Engineer: The target is the cAMP-binding AadR/Crp/Fnr transcriptional regulator from Acidocella.

Target sequence: MSATMMLQKAGYETGMMPPGLMRPAFAEVQALLHFTADESILSEGDEAGWMYRLVSGMARGCKFMADGRRHIDAFYRPGDVFGFELGGEHQLSVEAVTACTLVKLRRPGLESGADAAQLCHYAMRSLAHAQAHAQLLGRCSAGQKLAAFLLEMSANQQGEVLELLMARHDIADYLGLTVETVSRTMAQLEKEGAVKLIAARRIRIVSRRGLAALCG

Starting minibinder: GPLFLTKKEIRELKGLFYLASASGDPRSKRALRDFVEKHPRGVRTHFANNLEAYRRILELIGS

Predicted structure:
């Protein structure tokens, strides 16, 4: 299974599940929490007392490296749940990409079979995404990485135009590339006819099949 | 001061280092400088096996 297929599979079903698997996650919805772009939602090392579901906007999960660089592990979209570490501390920082809203979720005890199954569902989706992302980072060229990213971001979108909600620095840190390489690679994809750059953050995907073929 | 940073201090340092590096704005550099001045031995020890990163910090806080 290619890294592109794994990323699409893990991402395509964000927010959409068979009815038999969809339950109100963890039952006790609290008041909405509001964040502005780039605001910290939670930090690595904070006590892991709550989980969170993204209601609107986009967030990013990050690790900050010893050498001053940032790695982005994931982008979170409405319906995604994060903060479900089993240890006592969060292992990832989460920041707003756009203005966003969240709800706090109580951490269910593992003694509840229904709540454990729901948590397992979100954990397995995160694991599948992490495995695909690792393959992408370890085995793919810049062109393959960016093609896979565009397909991932376009999953569950209607129409051919993709709105990119994040800055190029975020894309670079997600793909393990420099900003310059992201820009150059985007231009190359357009030159090859795979995409059309409509605006800084708006891209027409000419052929999803063509982008998938570039990923191998 | 203490020879080693705590786990929480290491995480704080990493975030401050990123922000000063990425933005370069005076507030981010001041925050990093203040942290280094508060924890001079701990920061030095933390980077004992990565002198390039340590030099980068010194450049950021000296500019």
């Amino acid at each position: 299974m290619s890294a592109t297929m794994m990323l699409q599979k893990a991402g395509y079903e964000t927010g959409m599940m068979p009815p038999g698997l969809m339950r109100p996650a963890f039952a006790e919805v609290q008041a909405l929490l509001h964040f502005t772009a780039d605001e910290s939602i939670l930090s690595e090392g904070d006590e892991a007392g709550w989980m969170y579901r993204l209601v609107s906007g986009m967030a990013r999960g990050c690790k900050f490296m010893a050498d001053g660089r940032r790695h982005i592990d994931a982008f979170y979209r409405p319906g995604d749940v994060f903060g479900f570490e089993l240890g006592g501390e969060h292992q990832l920082s989460v920041e707003a990409v756009t203005a966003c809203t969240l709800v706090k979720l109580r951490r269910p005890g593992l003694e509840s079979g229904a709540d454990a199954a729901q948590l397992c569902h979100y954990a397995m989706r995160s694991l599948a995404h992490a495995q695909a992302h690792a393959q992408l980072l370890g085995r793919c060229s810049a062109g393959q990485k960016l093609a896979a990213f565009l397909l991932e971001m376009s999953a569950n979108q209607q129409g051919e135009v993709l709105e990119l909600l994040m800055a190029r620095h975020d894309i670079a840190d997600y793909l393990g590339l420099t900003v310059e390489t992201v820009s150059r690679t985007m231009a190359q994809l357009e030159k090859e006819g795979a995409v059309k750059l409509i605006a800084a953050r708006r891209i027409r995907i000419v052929s999803r099949r063509g982008l998938a073929a570039l990923c191998g | 001061g203490p020879l080693f940073l705590t786990k929480k201090e290491i995480r704080e340092l990493k975030g401050l280092f990123y922000l000063a590096s990425a933005s370069g704005d005076p507030r981010s550099k001041r925050a990093l400088r203040d942290f280094v001045e508060k924890h001079p031995r701990g920061v030095r020890t933390h980077f004992a096996n990565n002198l390039e990163a340590y030099r980068r910090i010194l450049e950021l806080i000296g500019s």

All structures and effects on binding here are predictions, not measurements.

The first trial changes the binder's F to Y at position 17 and Y to I at position 18. What happens?

Analyst: The pair ranks lower, so the start remains the parent sequence. Both positions lie in helix 1, but neither design docks reliably, so contacts cannot explain the drop.

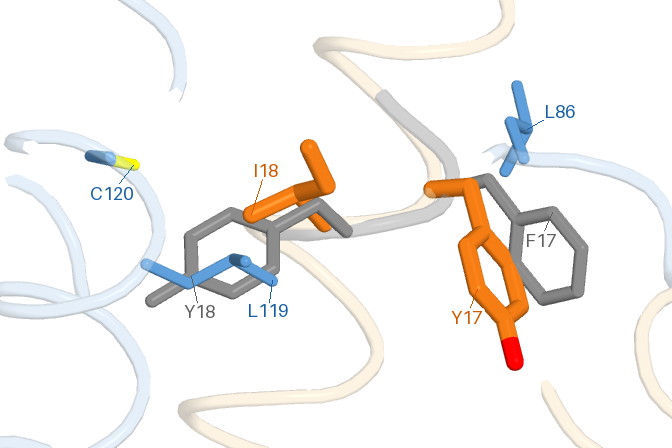
F to Y at position 17 and Y to I at position 18, with the old binder overlaid on the new pose: old side chains gray, new ones orange, and target L86, L119 and C120 blue. Each close-up shows one of several predicted models, with close polar atoms joined by dashes; the discussion ignores those that don't recur across predictions.

Engineer: What about Y to Q at position 18 with S to N at position 21?

Analyst: These helix 1 changes are predicted to be deleterious and are dropped. There is still no dependable pose to interpret.

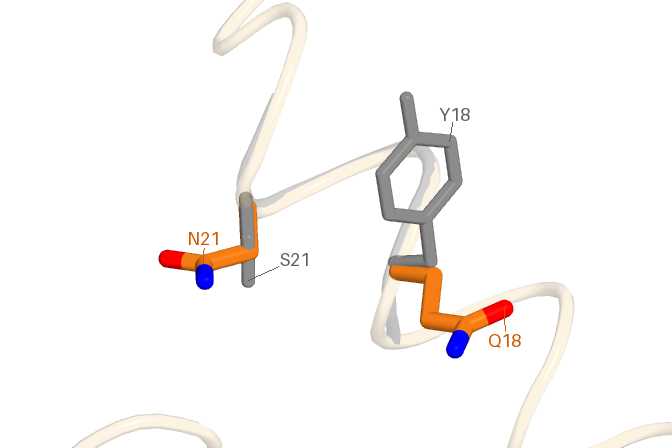
Y to Q at position 18 and S to N at position 21, with the old binder overlaid on the new pose.

Engineer: And F to Y at position 47, in helix 3?

Analyst: It ranks higher and becomes the parent sequence. The binder now has a credible pose, with Y47 lying against target A66 and hydrogen bonding to its backbone. Tyrosine adds only a hydroxyl, so that bond plausibly helps locate the binder.

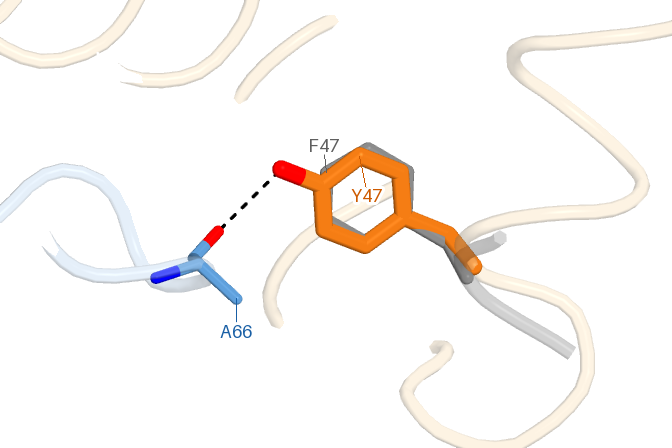
F to Y at position 47, with target A66.

Engineer: How do R to L at position 11 and F to T at position 17 fare together?

Analyst: They rank far lower and are discarded. In the parent sequence, R11 touches target E44 and G45, while F17 covers the target's A66, D67 and G68. The variant's placement is uncertain, and this trial cannot apportion the loss between the changes.

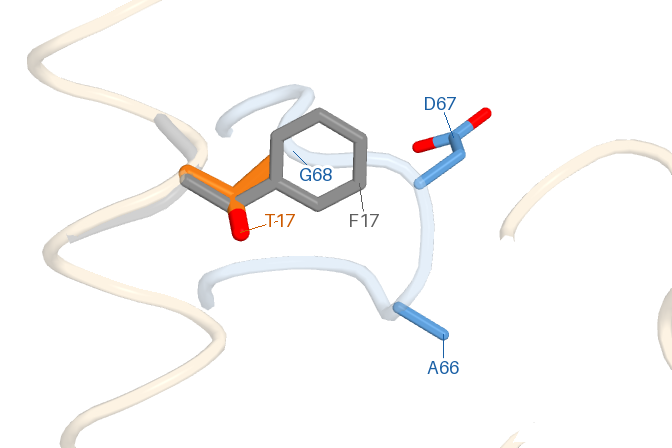
F to T at position 17, with target A66, D67 and G68.

Engineer: What does Y to I at position 47 do?

Analyst: It is predicted to be deleterious, so Y47 stays. Isoleucine lacks the ring and hydroxyl that meet target A66, which may be why the binder no longer docks convincingly.

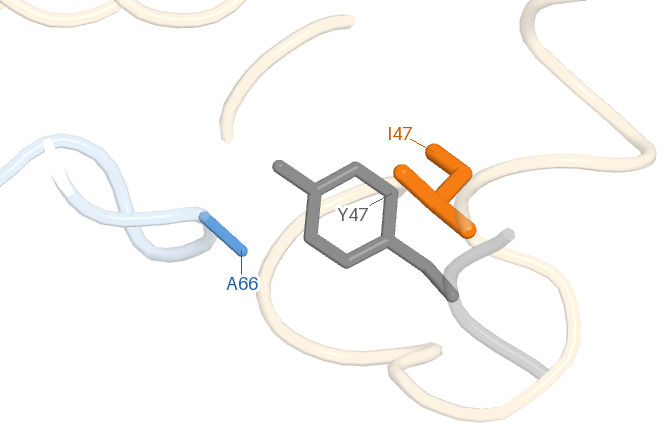
Y to I at position 47, with target A66.

Engineer: And R to N at position 11 with Y to Q at position 18?

Analyst: That combination ranks far lower and is not kept. Before the changes, R11 meets target E44 and G45, and Y18 rests against target F64, G68, R69 and R70, hydrogen bonding to R70. Afterward the pose is unreliable, and either change could be responsible.

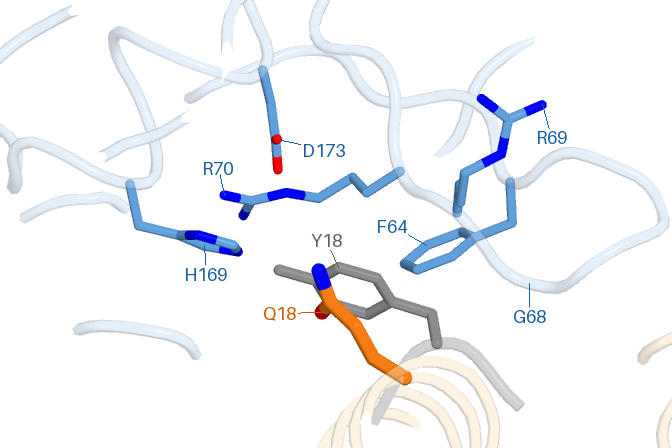
Y to Q at position 18, with target F64, G68, R69, R70, H169 and D173.

Engineer: What about Y to H at position 18 alone?

Analyst: It ranks lower, leaving Y18 in place. The smaller ring may fill the surface around target F64 and R70 less well, though this variant gives no trustworthy pose to check.

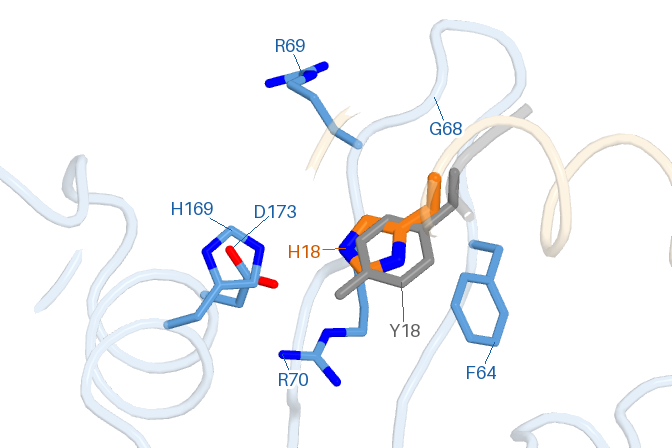
Y to H at position 18, with target F64, G68, R69, R70, H169 and D173.

Engineer: How does H to Y at position 46 compare?

Analyst: The change is predicted to be beneficial and joins the parent sequence. H46, in helix 3, has no consistent contact with the target, whereas Y46 reaches target A66. The larger ring probably adds to the packing that binder F17 and Y47 already provide there.

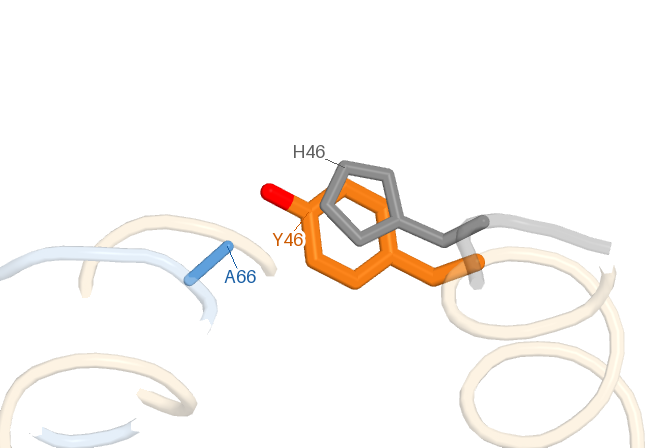
H to Y at position 46, with target A66.

Engineer: And Y to T at position 47?

Analyst: It ranks far lower, so tyrosine is retained. The well-defined pose, with Y47 bonded to the backbone of target A66, is lost. Threonine also carries a hydroxyl, but presumably on too short a side chain to substitute.

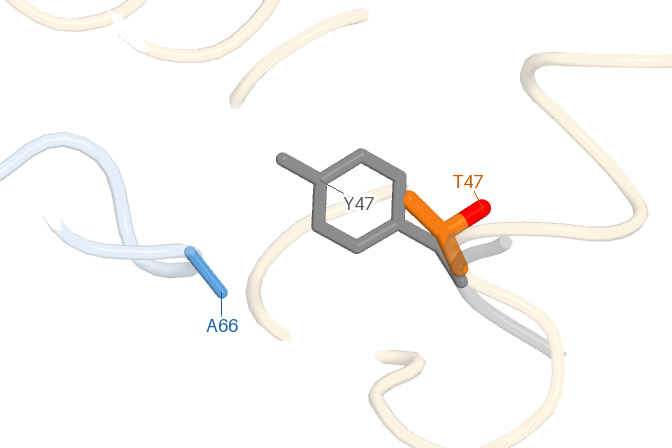
Y to T at position 47, with target A66.

Engineer: What happens with F to T at position 17 by itself?

Analyst: It is predicted to be strongly deleterious and is rejected. Without the ring against target A66, D67 and G68, the binder has no clear placement. This change could therefore account for much of the earlier drop when it was paired with leucine at position 11.

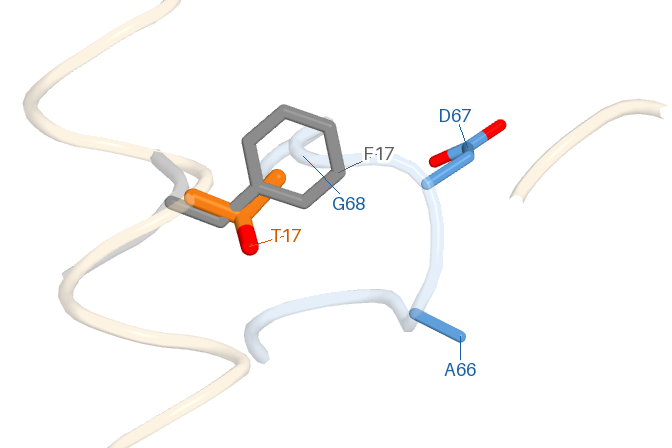
F to T at position 17, with target A66, D67 and G68.

Engineer: What about Y to H at position 18, now that the parent sequence has Y46?

Analyst: Again it ranks lower, and Y18 stays. This time the pose is readable: H18 still touches target F64 and R70 and gains a hydrogen bond to the G68 backbone, but loses the R69 contact and the hydrogen bond to R70. The new bond apparently does not compensate.

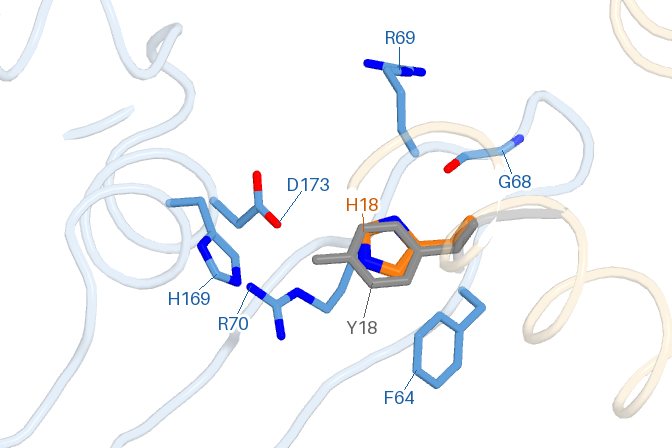
Y to H at position 18, with target F64, G68, R69, R70, H169 and D173.

Engineer: How about R to Q at position 11 with S to Y at position 23?

Analyst: Together they rank higher, and both helix 1 changes are carried forward. Q11 still touches target E44, though it gives up arginine's hydrogen bond to that backbone and its contact with G45. Y23 lies against target H169, where serine had no lasting partner. Elsewhere, hydrogen bonds appear from binder K14 to the backbone of target F64, and from the binder's A22 backbone to target H169. The added contact around H169 may drive the gain, but neither change is tested alone.

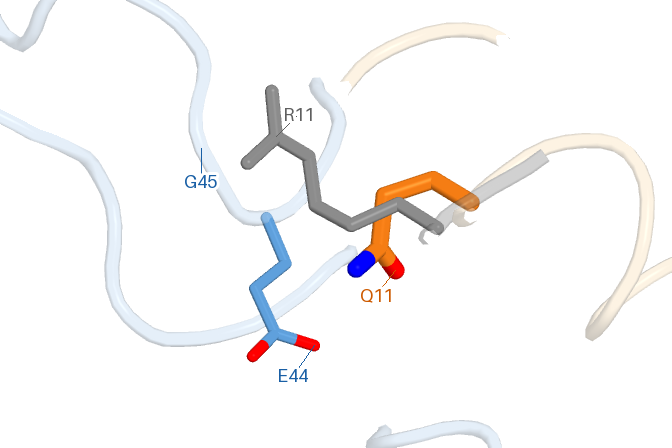
R to Q at position 11, with target E44 and G45.

Engineer: And G to K at position 15 with Y to F at position 46?

Analyst: This pair is predicted to be beneficial and enters the parent sequence. In helix 1, G15 only grazes target F64, while K15 packs against it and forms a salt bridge with target E95. F46 keeps the contact with target A66, suggesting that the hydroxyl is dispensable there. Binder K14 loses its hydrogen bond to the F64 backbone. The new charge pair is an appealing explanation, although the trial cannot separate the changes.

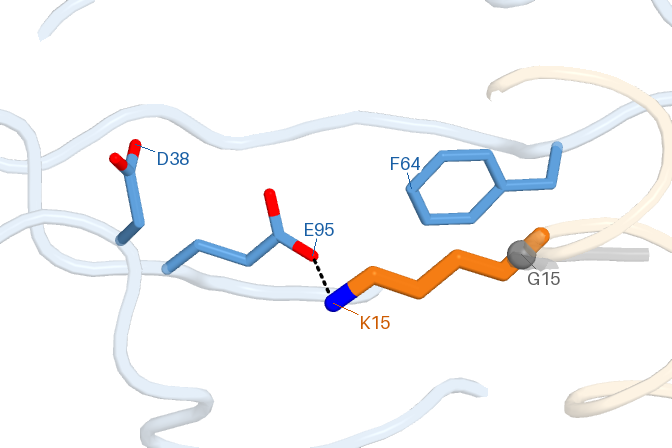
G to K at position 15, with target D38, F64 and E95.

Engineer: What does H to N at position 39 do?

Analyst: It is predicted to be neutral, and the parent sequence stands. Neither side chain at this binder loop position consistently reaches the target, which fits the result.

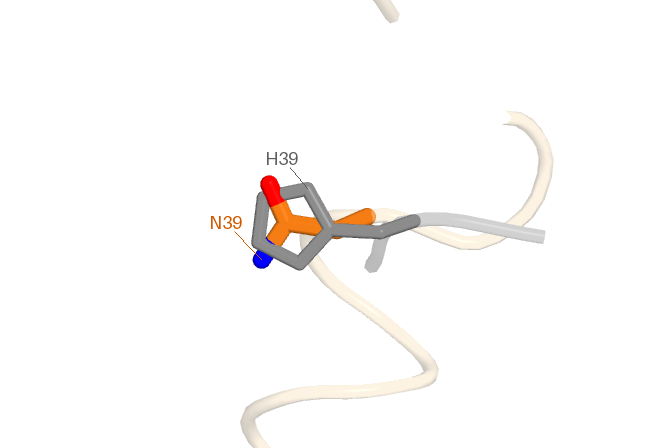
H to N at position 39, with no target residue near enough to show.

Engineer: And F to I at position 17?

Analyst: That ranks far lower, so F17 remains. Isoleucine touches target G68 but loses A66 and D67. Being hydrophobic seems insufficient: like threonine, isoleucine branches near the backbone and lacks the ring's broad face.

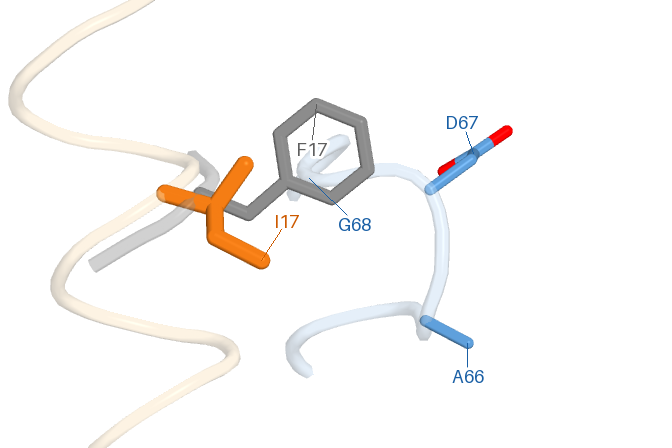
F to I at position 17, with target A66, D67 and G68.

Engineer: How does K to A at position 14 fare?

Analyst: It is predicted to be deleterious and is set aside. From helix 1, K14 runs along target F64, M65 and A66, while alanine reaches only F64. Lysine's long hydrocarbon stem probably serves as a packing surface here.

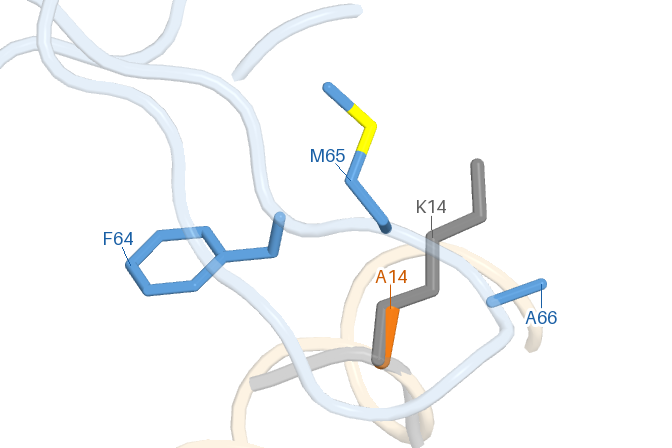
K to A at position 14, with target F64, M65 and A66.

Engineer: What about K to V at position 15?

Analyst: Valine ranks lower, so K15 is kept. Packing with target F64 survives, but the salt bridge to E95 goes. Binder Q11 also trades its contact with target E44 for a hydrogen bond to S93. The drop supports a role for the charge pair, though that rearrangement could contribute.

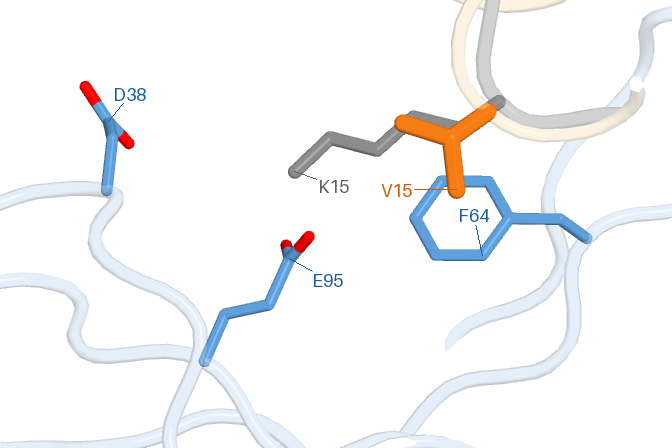
K to V at position 15, with target D38, F64 and E95.

Engineer: Which design is best overall?

Analyst: The one carrying Q11, K15, Y23, F46 and Y47. It ranks far higher than the start, and its interface is predicted with confidence.

Final sequence: GPLFLTKKEIQELKKLFYLASAYGDPRSKRALRDFVEKHPRGVRTFYANNLEAYRRILELIGS

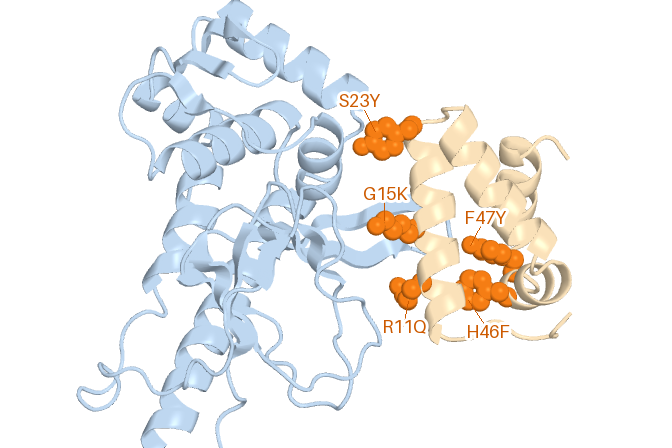
The final complex, with the target pale blue, the binder pale orange and side chains that differ from the start as orange spheres.

Engineer: So what does this target want from a binder?

Analyst: The predictions favor aromatic rings around the target's strands and loop from F64 to R70. Binder F17 covers A66 through G68, and Y18 packs against F64, R69 and R70, hydrogen bonding to R70 and D173 in the final model. From helix 3, F46 and Y47 meet target A66, with Y47 also bonding to its backbone.

Around that core, they favor a long side chain at position 14 and a long, positive one at position 15, facing target E95. Binder K7 pairs with target E89, Q11 touches E44, and A22 and Y23 engage H169, although their individual contributions are untested.

The changes to avoid are those that shorten the lysines at positions 14 and 15, or put smaller or branched side chains at positions 17, 18 and 47. The largest predicted losses from single changes come with threonine or isoleucine at position 17 and threonine at position 47.